# Substitutions in a nanobody designed against glycosyltransferase family protein 64 C3

The target is glycosyltransferase family protein 64 C3 from Arabidopsis thaliana, possibly a single domain of it. The site is formed by helices and loops in which acidic and basic side chains mix with hydrophobic ones.

Target sequence: DPDPCDATNQREFQKLRSDQITVLINGYSEYRIPLLQTIVASYSSSSIVSSILVLWGNPSTPDQLLDQLYQNLTQYSPGSASISLIQQSSSSLNARFLPRSSVDTRAVLICDDDVEIDQRSLEFAFSVWKSNPDRLVGTFVRSHGFDLQGKEWIYTVHPDKYSIVLTKFMMMKQDYLFEYSCKGGVEMEEMRMIVDQMRNCEDILMNFVAADRLRAGPIMVGAERVRDWGDARNEEVEERVRDVGLSSRRVEHRKRRGNCIREFHRVMGKMPLMYSYGKVVNSVGEQGLCRKAGKLVFCDRD

Starting nanobody sequence: QVQLQESGGGLVQPGGSLRLSCAASGFTFSDYWMSWVRQAPGEGREWVSDISGSGGYTYYADSVKGRFTIARDNVKNTLYLLMDSLKSDDTAVYYCARELYYDTSGEGYFDYWGQGTQVTVSS

Predicted complex (target, then binder):
Amino acid sequence: DPDPCDATNQREFQKLRSDQITVLINGYSEYRIPLLQTIVASYSSSSIVSSILVLWGNPSTPDQLLDQLYQNLTQYSPGSASISLIQQSSSSLNARFLPRSSVDTRAVLICDDDVEIDQRSLEFAFSVWKSNPDRLVGTFVRSHGFDLQGKEWIYTVHPDKYSIVLTKFMMMKQDYLFEYSCKGGVEMEEMRMIVDQMRNCEDILMNFVAADRLRAGPIMVGAERVRDWGDARNEEVEERVRDVGLSSRRVEHRKRRGNCIREFHRVMGKMPLMYSYGKVVNSVGEQGLCRKAGKLVFCDRD
Amino acid sequence: QVQLQESGGGLVQPGGSLRLSCAASGFTFSDYWMSWVRQAPGEGREWVSDISGSGGYTYYADSVKGRFTIARDNVKNTLYLLMDSLKSDDTAVYYCARELYYDTSGEGYFDYWGQGTQVTVSS
Repeated sequence: DPDPCDATNQREFQKLRSDQITVLINGYSEYRIPLLQTIVASYSSSSIVSSILVLWGNPSTPDQLLDQLYQNLTQYSPGSASISLIQQSSSSLNARFLPRSSVDTRAVLICDDDVEIDQRSLEFAFSVWKSNPDRLVGTFVRSHGFDLQGKEWIYTVHPDKYSIVLTKFMMMKQDYLFEYSCKGGVEMEEMRMIVDQMRNCEDILMNFVAADRLRAGPIMVGAERVRDWGDARNEEVEERVRDVGLSSRRVEHRKRRGNCIREFHRVMGKMPLMYSYGKVVNSVGEQGLCRKAGKLVFCDRD
Repeated sequence: QVQLQESGGGLVQPGGSLRLSCAASGFTFSDYWMSWVRQAPGEGREWVSDISGSGGYTYYADSVKGRFTIARDNVKNTLYLLMDSLKSDDTAVYYCARELYYDTSGEGYFDYWGQGTQVTVSS
């Protein structure tokens, strides 16, 4: 789109499709192309996915490779979802949240090229989102916190609460793209610049935007099966990806993302992130039901 | 093509100093976070330090904080590691590495590495 922030290109929410989602998935590394192809094929097979936009962020990728990638994406994806490959005009991580006129659904799924959840869990997440369309809904969560010793905001994990959904799987109302990219004046411009400087933290900034607008935290949903090839702790991680993942950098990563939280707080003059407590799971049948003689019956009523 | 070449290693006595350099070419150097990573004999790779594209943000492993300084010169496309108060534990091959552009995993992946330069600290 020539001007993603032209407000005349924004569609009314009521005219957007309510029965399907648009998937926005980043790609950059040529070495991750096979994984990207697997993830796109998986999501394209779901009846709730209208379209998949692969956002290619590596400006050095030859046009010939991009043509082959597009052919493979369409050839290996048997579902009915339309698939687009978009070479980004900017290397900025903020570009993943640009509004796009081709998005015709109320919900978008933001996801990475190294994480996949199963189709039933994808559909469940959409059901939860439909009941909570103003909330960010996702399967991977983290928290902000306040470190009393250092007297500063930090990026952390709490066992019983969360405030941040990761772009590994983040479902949201499509107009948050416009909010993030096009609104907020000089404060948002400065915060988007911080994302560019850190080459990180666009997901945290989206959580700031949503929390500030809604004054509520996000929603965590459970998934039945998760494949996370980017996490070095997983057995199925591709050998090349695992070899370059250094566990000694976990502390640096947390410090860098904590610095993002502190910078966003400084720029906004407030901490809009809010905690949520609880995980929505698709497990009603597991509570109190047992399989006896091939039938589901109540375990404790016998 | 992306190329990273380290230099400046050598033999030094405990308490001594060295400056490592890494010449970068084949990409827009100032767009990328760069790291130093080291590997002692028989050990896994250990991340040492990184620096933002502009140079405005730096981070250090606890084992080197206060002793090592990372820097970059975006005009010369060169990354530096200034090592002071060297200890025998700092003996390793030191690698220059470029941070993966879209690393959303949180583990800090590198897509290109140099050949390494040996640093030996011995009395």

All structures and binding outcomes described here are computed predictions, not measurements. Residues are numbered sequentially along each chain, without an antibody numbering scheme. Each step makes substitutions in the best binder so far, called the incumbent.

## Step 1. Positions 101 and 104

Changing Tyr101 to Glu and Thr104 to Ser, both in CDR3, probably loosens predicted binding relative to the starting design. Tyr101 lies against target Tyr28, Ser91 and Arg199 and hydrogen-bonds to Ser91, whereas Glu101 only grazes Tyr28. Ser104 loses the threonine's hydrogen bond to target Asp112. Lost aromatic packing is a plausible cause, although the two effects are not separated. The starting design remains the incumbent.

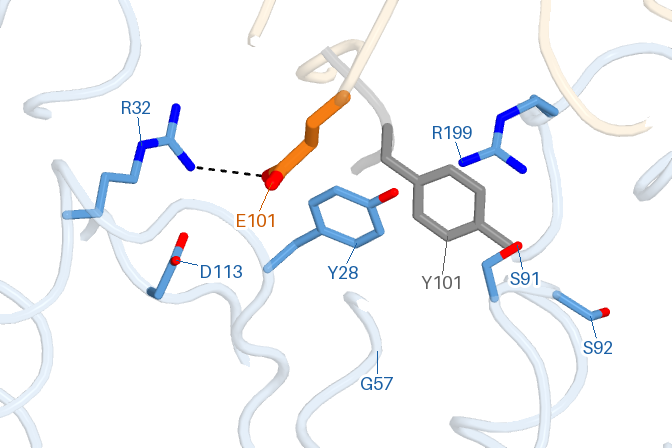
Tyr101 to Glu, with the old side chain in gray, the new one in orange, and target residues including Tyr28, Ser91 and Arg199 in blue. Each close-up shows one of several predicted models, with close polar atoms joined by dashes; the discussion ignores those that don't recur across predictions.

## Step 2. Positions 104 and 109

With Thr104 to Ser and Tyr109 to Phe in CDR3, the binder is predicted to grip the target about as well as before. Hydrogen bonds to target Asp112 and the Gly230 backbone disappear. In possible compensation, Ser104 meets target Leu166, and Phe109 meets target Arg32 and Arg242. Neither substitution is kept.

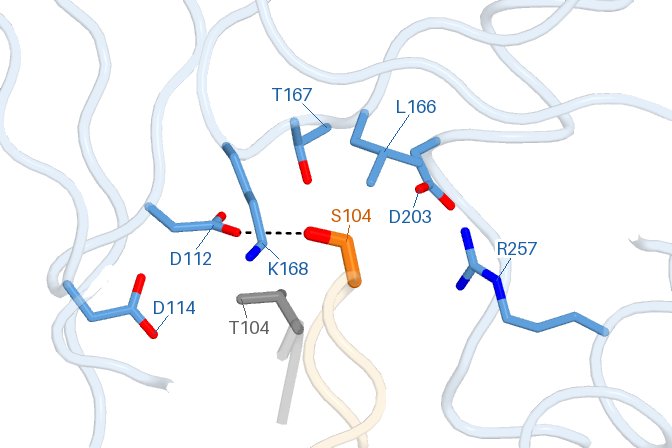
Thr104 to Ser, near target Asp112 and Leu166.

## Step 3. Position 102

When Tyr102 to His is introduced into CDR3, predicted affinity rises. The tyrosine rests on target Tyr28, Gly57 and Leu93. The histidine instead hydrogen-bonds to target Glu252 and lies against His253 and Arg256, while binder Thr104 and Ser105 gain hydrogen bonds to target His253 and Lys168, respectively. The benefit may come from this reseating of the loop as much as from the smaller, polar ring. This variant becomes the incumbent.

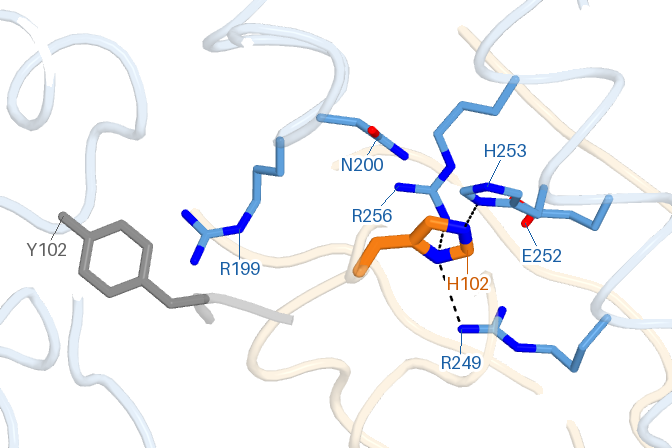
Tyr102 to His, with the old binder overlaid on the new pose, beside target Glu252, His253 and Arg256.

## Step 4. Positions 102 and 104

Once His102 to Tyr and Thr104 to Ser are in the sequence, affinity is expected to be slightly lower. Tyr102 keeps the histidine's partners and adds target Arg249. Ser104 bonds to target Asp112, giving up the threonine's contacts with Lys168 and His253. These exchanges do not clearly explain the decline, and the incumbent stands.

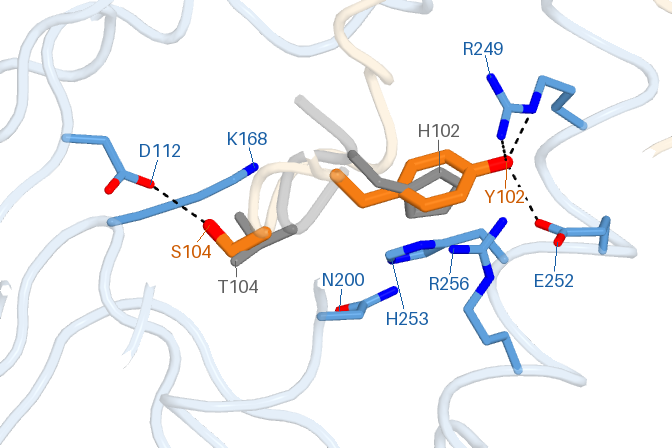
His102 to Tyr and Thr104 to Ser, among target Asp112, Arg249, Glu252 and His253.

## Step 5. Positions 59, 102 and 104

Relative to the incumbent, Tyr59 to Phe, His102 to Glu and Thr104 to Gly slightly strengthen the modelled association. In CDR2, Phe59 lacks the hydroxyl that bonds to target Asn259 but still lies along Lys255, Arg256 and Asn259. Glu102 leaves the histidine's site for a salt bridge with target Arg32, and Gly104 makes only glancing contact.

The pose shifts, bringing binder Tyr101 against target Ser91 and Arg199, and binder Tyr57 against target Gln197. The new fit may account for the gain, which cannot be assigned to one substitution. All three are carried forward.

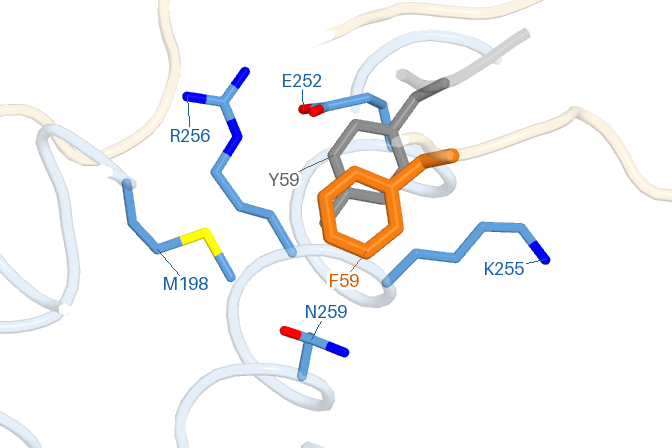
Tyr59 to Phe, alongside target Lys255, Arg256 and Asn259.

## Step 6. Positions 101, 105 and 106

For the CDR3 variant carrying Tyr101 to Phe, Ser105 to Asp and Gly106 to Lys, computed affinity stays level. The ring at 101 moves from the target's Tyr28 patch to Arg256. Lys106 replaces the glycine's backbone hydrogen bonds with a salt bridge to target Asp114, but sits near target Arg32. Asp105 also approaches a like charge, target Asp112. Attraction and repulsion may cancel, and the incumbent is retained.

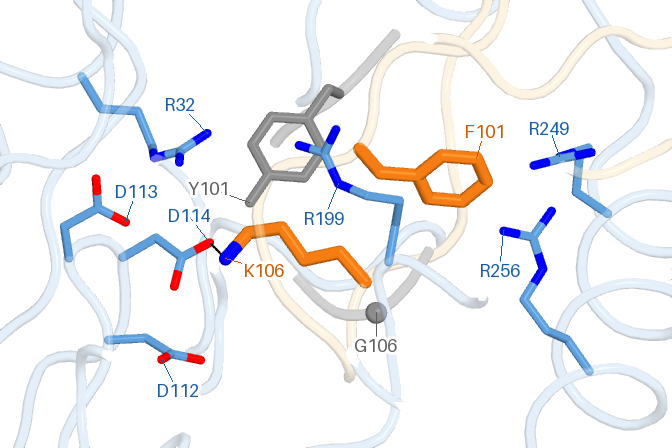
Tyr101 to Phe and Gly106 to Lys, with target Arg32, Asp114 and Arg256.

## Step 7. Positions 59, 102 and 103

Phe59 to Tyr, Glu102 to Tyr and Asp103 to Ser are predicted to make a looser binder. Tyr59 regains its bond to target Asn259, while position 102 trades target Arg32 for Arg249 and His253. Position 103 moves from target Asn26, Tyr28 and Leu93 to Asp112 and Thr167. The pose shifts, breaking framework links from binder Trp47 to target Ser248 and from binder Asp62 to target Lys255. These losses may outweigh the new hydrogen bonds, and the variant is dropped.

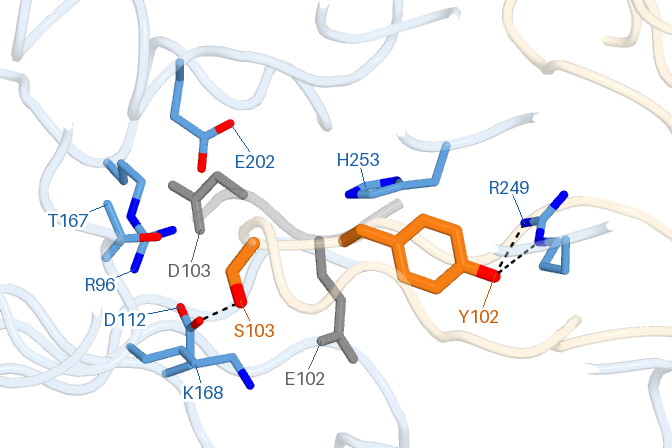
Asp103 to Ser and Glu102 to Tyr, with the old binder overlaid on the new pose, near target Asp112, Thr167 and Arg249.

## Step 8. Positions 101 and 105

With Tyr101 to Phe and Ser105 to Asp, the modelled grip is about the same. Phe101 loses the hydrogen bond to target Ser91 but stays on Tyr28 and Arg199, suggesting that the hydroxyl is dispensable. Ser105 has no stable partner, and its acidic replacement merely approaches target Asp112. The incumbent is unchanged.

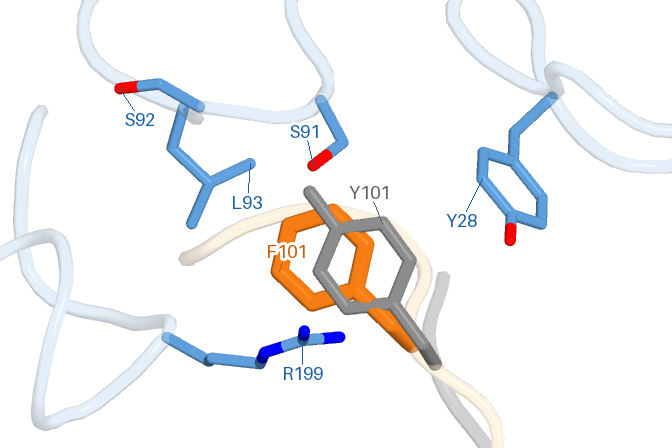
Tyr101 to Phe, beside target Tyr28, Ser91 and Arg199.

## Step 9. Positions 59, 102 and 104

When Phe59 to Trp, Glu102 to Tyr and Gly104 to Ser enter the binder, predicted affinity falls sharply. Trp59 keeps target Lys255 and Arg256 but exchanges Asn259 for Glu252. Tyr102 turns toward target Arg249 and Glu252, forfeiting the Arg32 salt bridge, and Ser104 touches target Leu166. In the shifted pose, binder Arg45 and Trp47 lose backbone hydrogen bonds to target Gly245 and Ser248. Every substitution adds bulk, so together they may unseat the framework. None is kept.

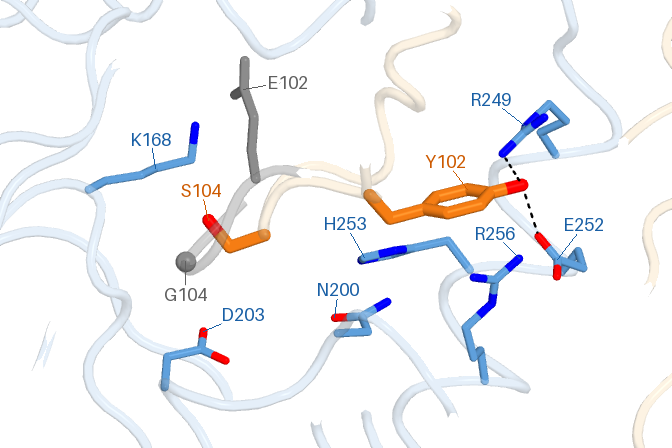
Glu102 to Tyr and Gly104 to Ser, with the old binder overlaid on the new pose, near target Arg249, Glu252 and His253.

## Step 10. Positions 102, 103 and 106

Once Glu102 to Tyr, Asp103 to Gly and Gly106 to Lys are in place, affinity is expected to be higher. Tyr102 gives up the salt bridge to rest on target Tyr28, and Gly103 sheds nearly all the aspartate's contacts. Lys106 forms a salt bridge with target Glu202, hydrogen-bonds to Thr167 and lies against Asn200, despite the nearby positive charge of target Arg96.

Tyr102 and Lys106 both appear in earlier variants without a gain, so a flexible glycine at 103 may let them reach more suitable partners, although its effect is not isolated. All three pass into the new incumbent.

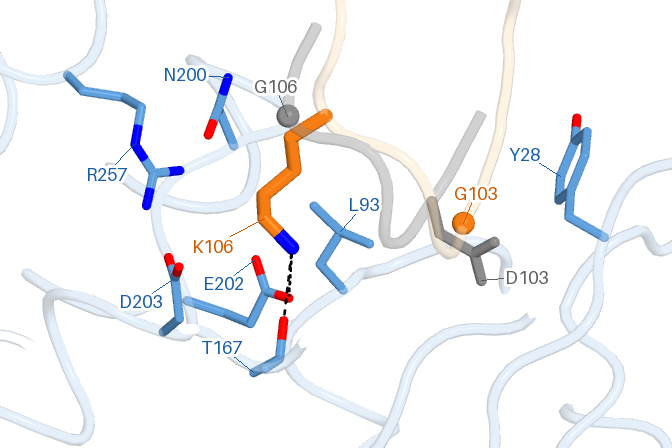
Gly106 to Lys and Asp103 to Gly, with target Leu93, Thr167, Asn200 and Glu202.

## Step 11. Position 109

Relative to the incumbent, Tyr109 to Trp leaves the modelled association essentially unaltered. The larger ring keeps target Arg249 and gains Asn234, but loses Val241 and the hydrogen bond to Gly230. As in step 2, the position seems to accept different aromatic rings. Tyr109 stays.

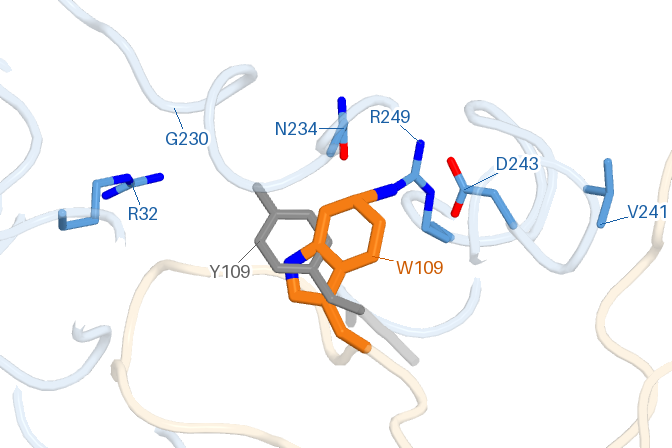
Tyr109 to Trp, among target Gly230, Asn234, Val241 and Arg249.

## Step 12. Positions 101, 105 and 112

For the CDR3 variant with Tyr101 to Leu, Ser105 to Asp and Tyr112 to His, predicted affinity holds. Leu101 retains target Arg199 and exchanges Tyr28 and Ser91 for Arg256. Asp105 forms salt bridges with target Arg142 and Arg257, while neither residue at 112 steadily engages the target. Binder Tyr109 loses target Gly230 and Arg249, possibly offsetting the gains. The variant is not adopted.

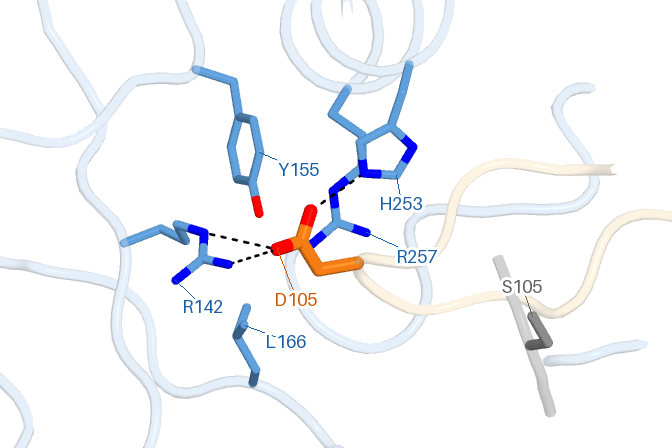
Ser105 to Asp, with the old binder overlaid on the new pose, near target Arg142, Tyr155 and Arg257.

## Step 13. Position 105

Ser105 to Asp alone is predicted to make the binder neither tighter nor looser. The serine only brushes target Arg32 and Asp114, whereas the aspartate pairs with target Arg142 and Arg257 and hydrogen-bonds to Tyr155 and His253. However, binder Tyr57 and Tyr109 lose hydrogen bonds. These losses, with the cost of stripping water from a carboxylate, may absorb the benefit. Ser105 is retained.

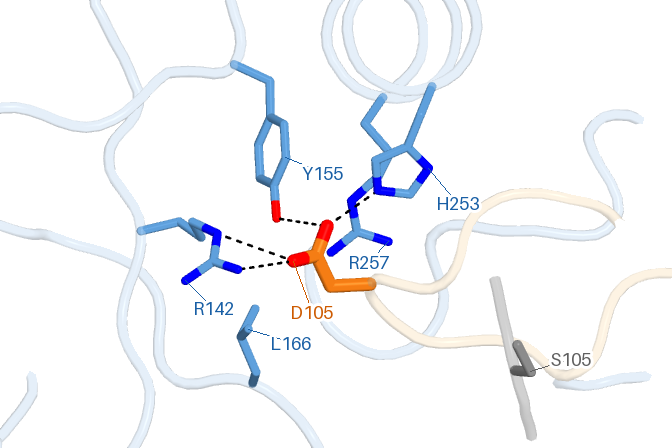
Ser105 to Asp, with the old binder overlaid on the new pose, among target Arg142, Leu166, His253 and Arg257.

## Step 14. Position 102

With Tyr102 to Met, the binder's computed grip is about the same. Methionine settles against target Ser29 and Arg32 in place of Tyr28, apparently exchanging one modest packing contact for another. The incumbent stands.

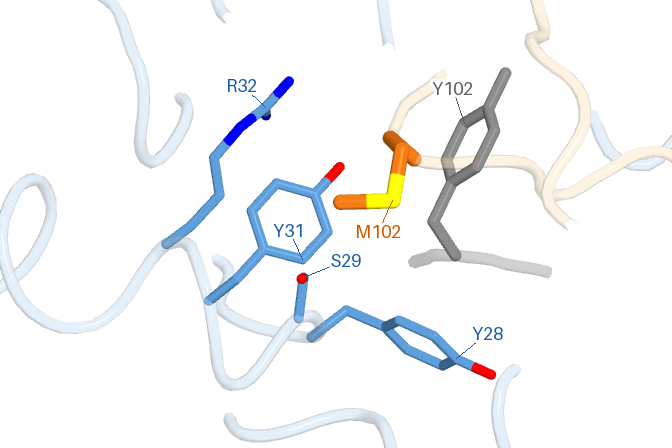
Tyr102 to Met, beside target Tyr28, Ser29 and Arg32.

## The resulting design and the target's preferences

The best design is that of step 10, with predicted binding far better than at the start. It carries Tyr59 to Phe, Asp103 to Gly, Thr104 to Gly and Gly106 to Lys, with the original tyrosine restored at 102.

Final sequence: QVQLQESGGGLVQPGGSLRLSCAASGFTFSDYWMSWVRQAPGEGREWVSDISGSGGYTFYADSVKGRFTIARDNVKNTLYLLMDSLKSDDTAVYYCARELYYGGSKEGYFDYWGQGTQVTVSS

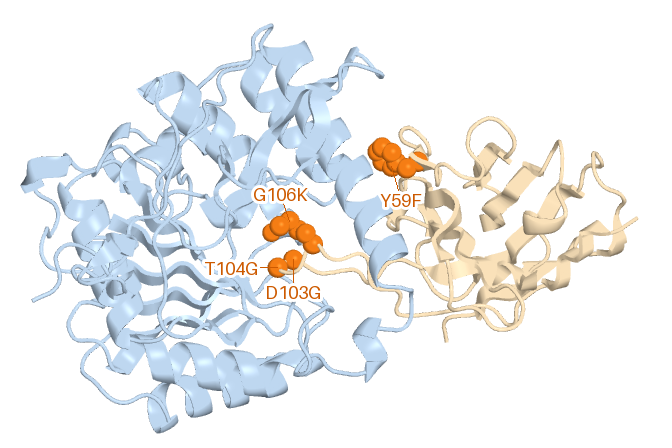
The final complex, with the target in pale blue, the binder in pale orange, and side chains that differ from the start as orange spheres.

The predictions favor a CDR3 that combines glycines at 103 and 104 with a lysine at 106 reaching target Glu202. Aromatic or hydrophobic side chains suit position 101, near target Tyr28 and Arg199, and aromatic rings suit 109. The preference at 102 depends on the surrounding loop, with tyrosine and methionine comparable in the final setting.

Binder Trp33, Tyr57 and Phe59 provide aromatic packing around target Met198. Acidic binder residues Asp50 and Glu99 pair with target Arg256, as binder Asp62 does with target Lys255. Of these positions only 59 is varied, so the other roles rest on modelled contacts alone.

The predictions probably disfavor glutamate at 101, and give no reward for extra salt bridges at 105. Above all, they argue against combinations that add bulk at 59, 102 and 104 together, or that break the framework's hold on target Gly245, Ser248 and Lys255.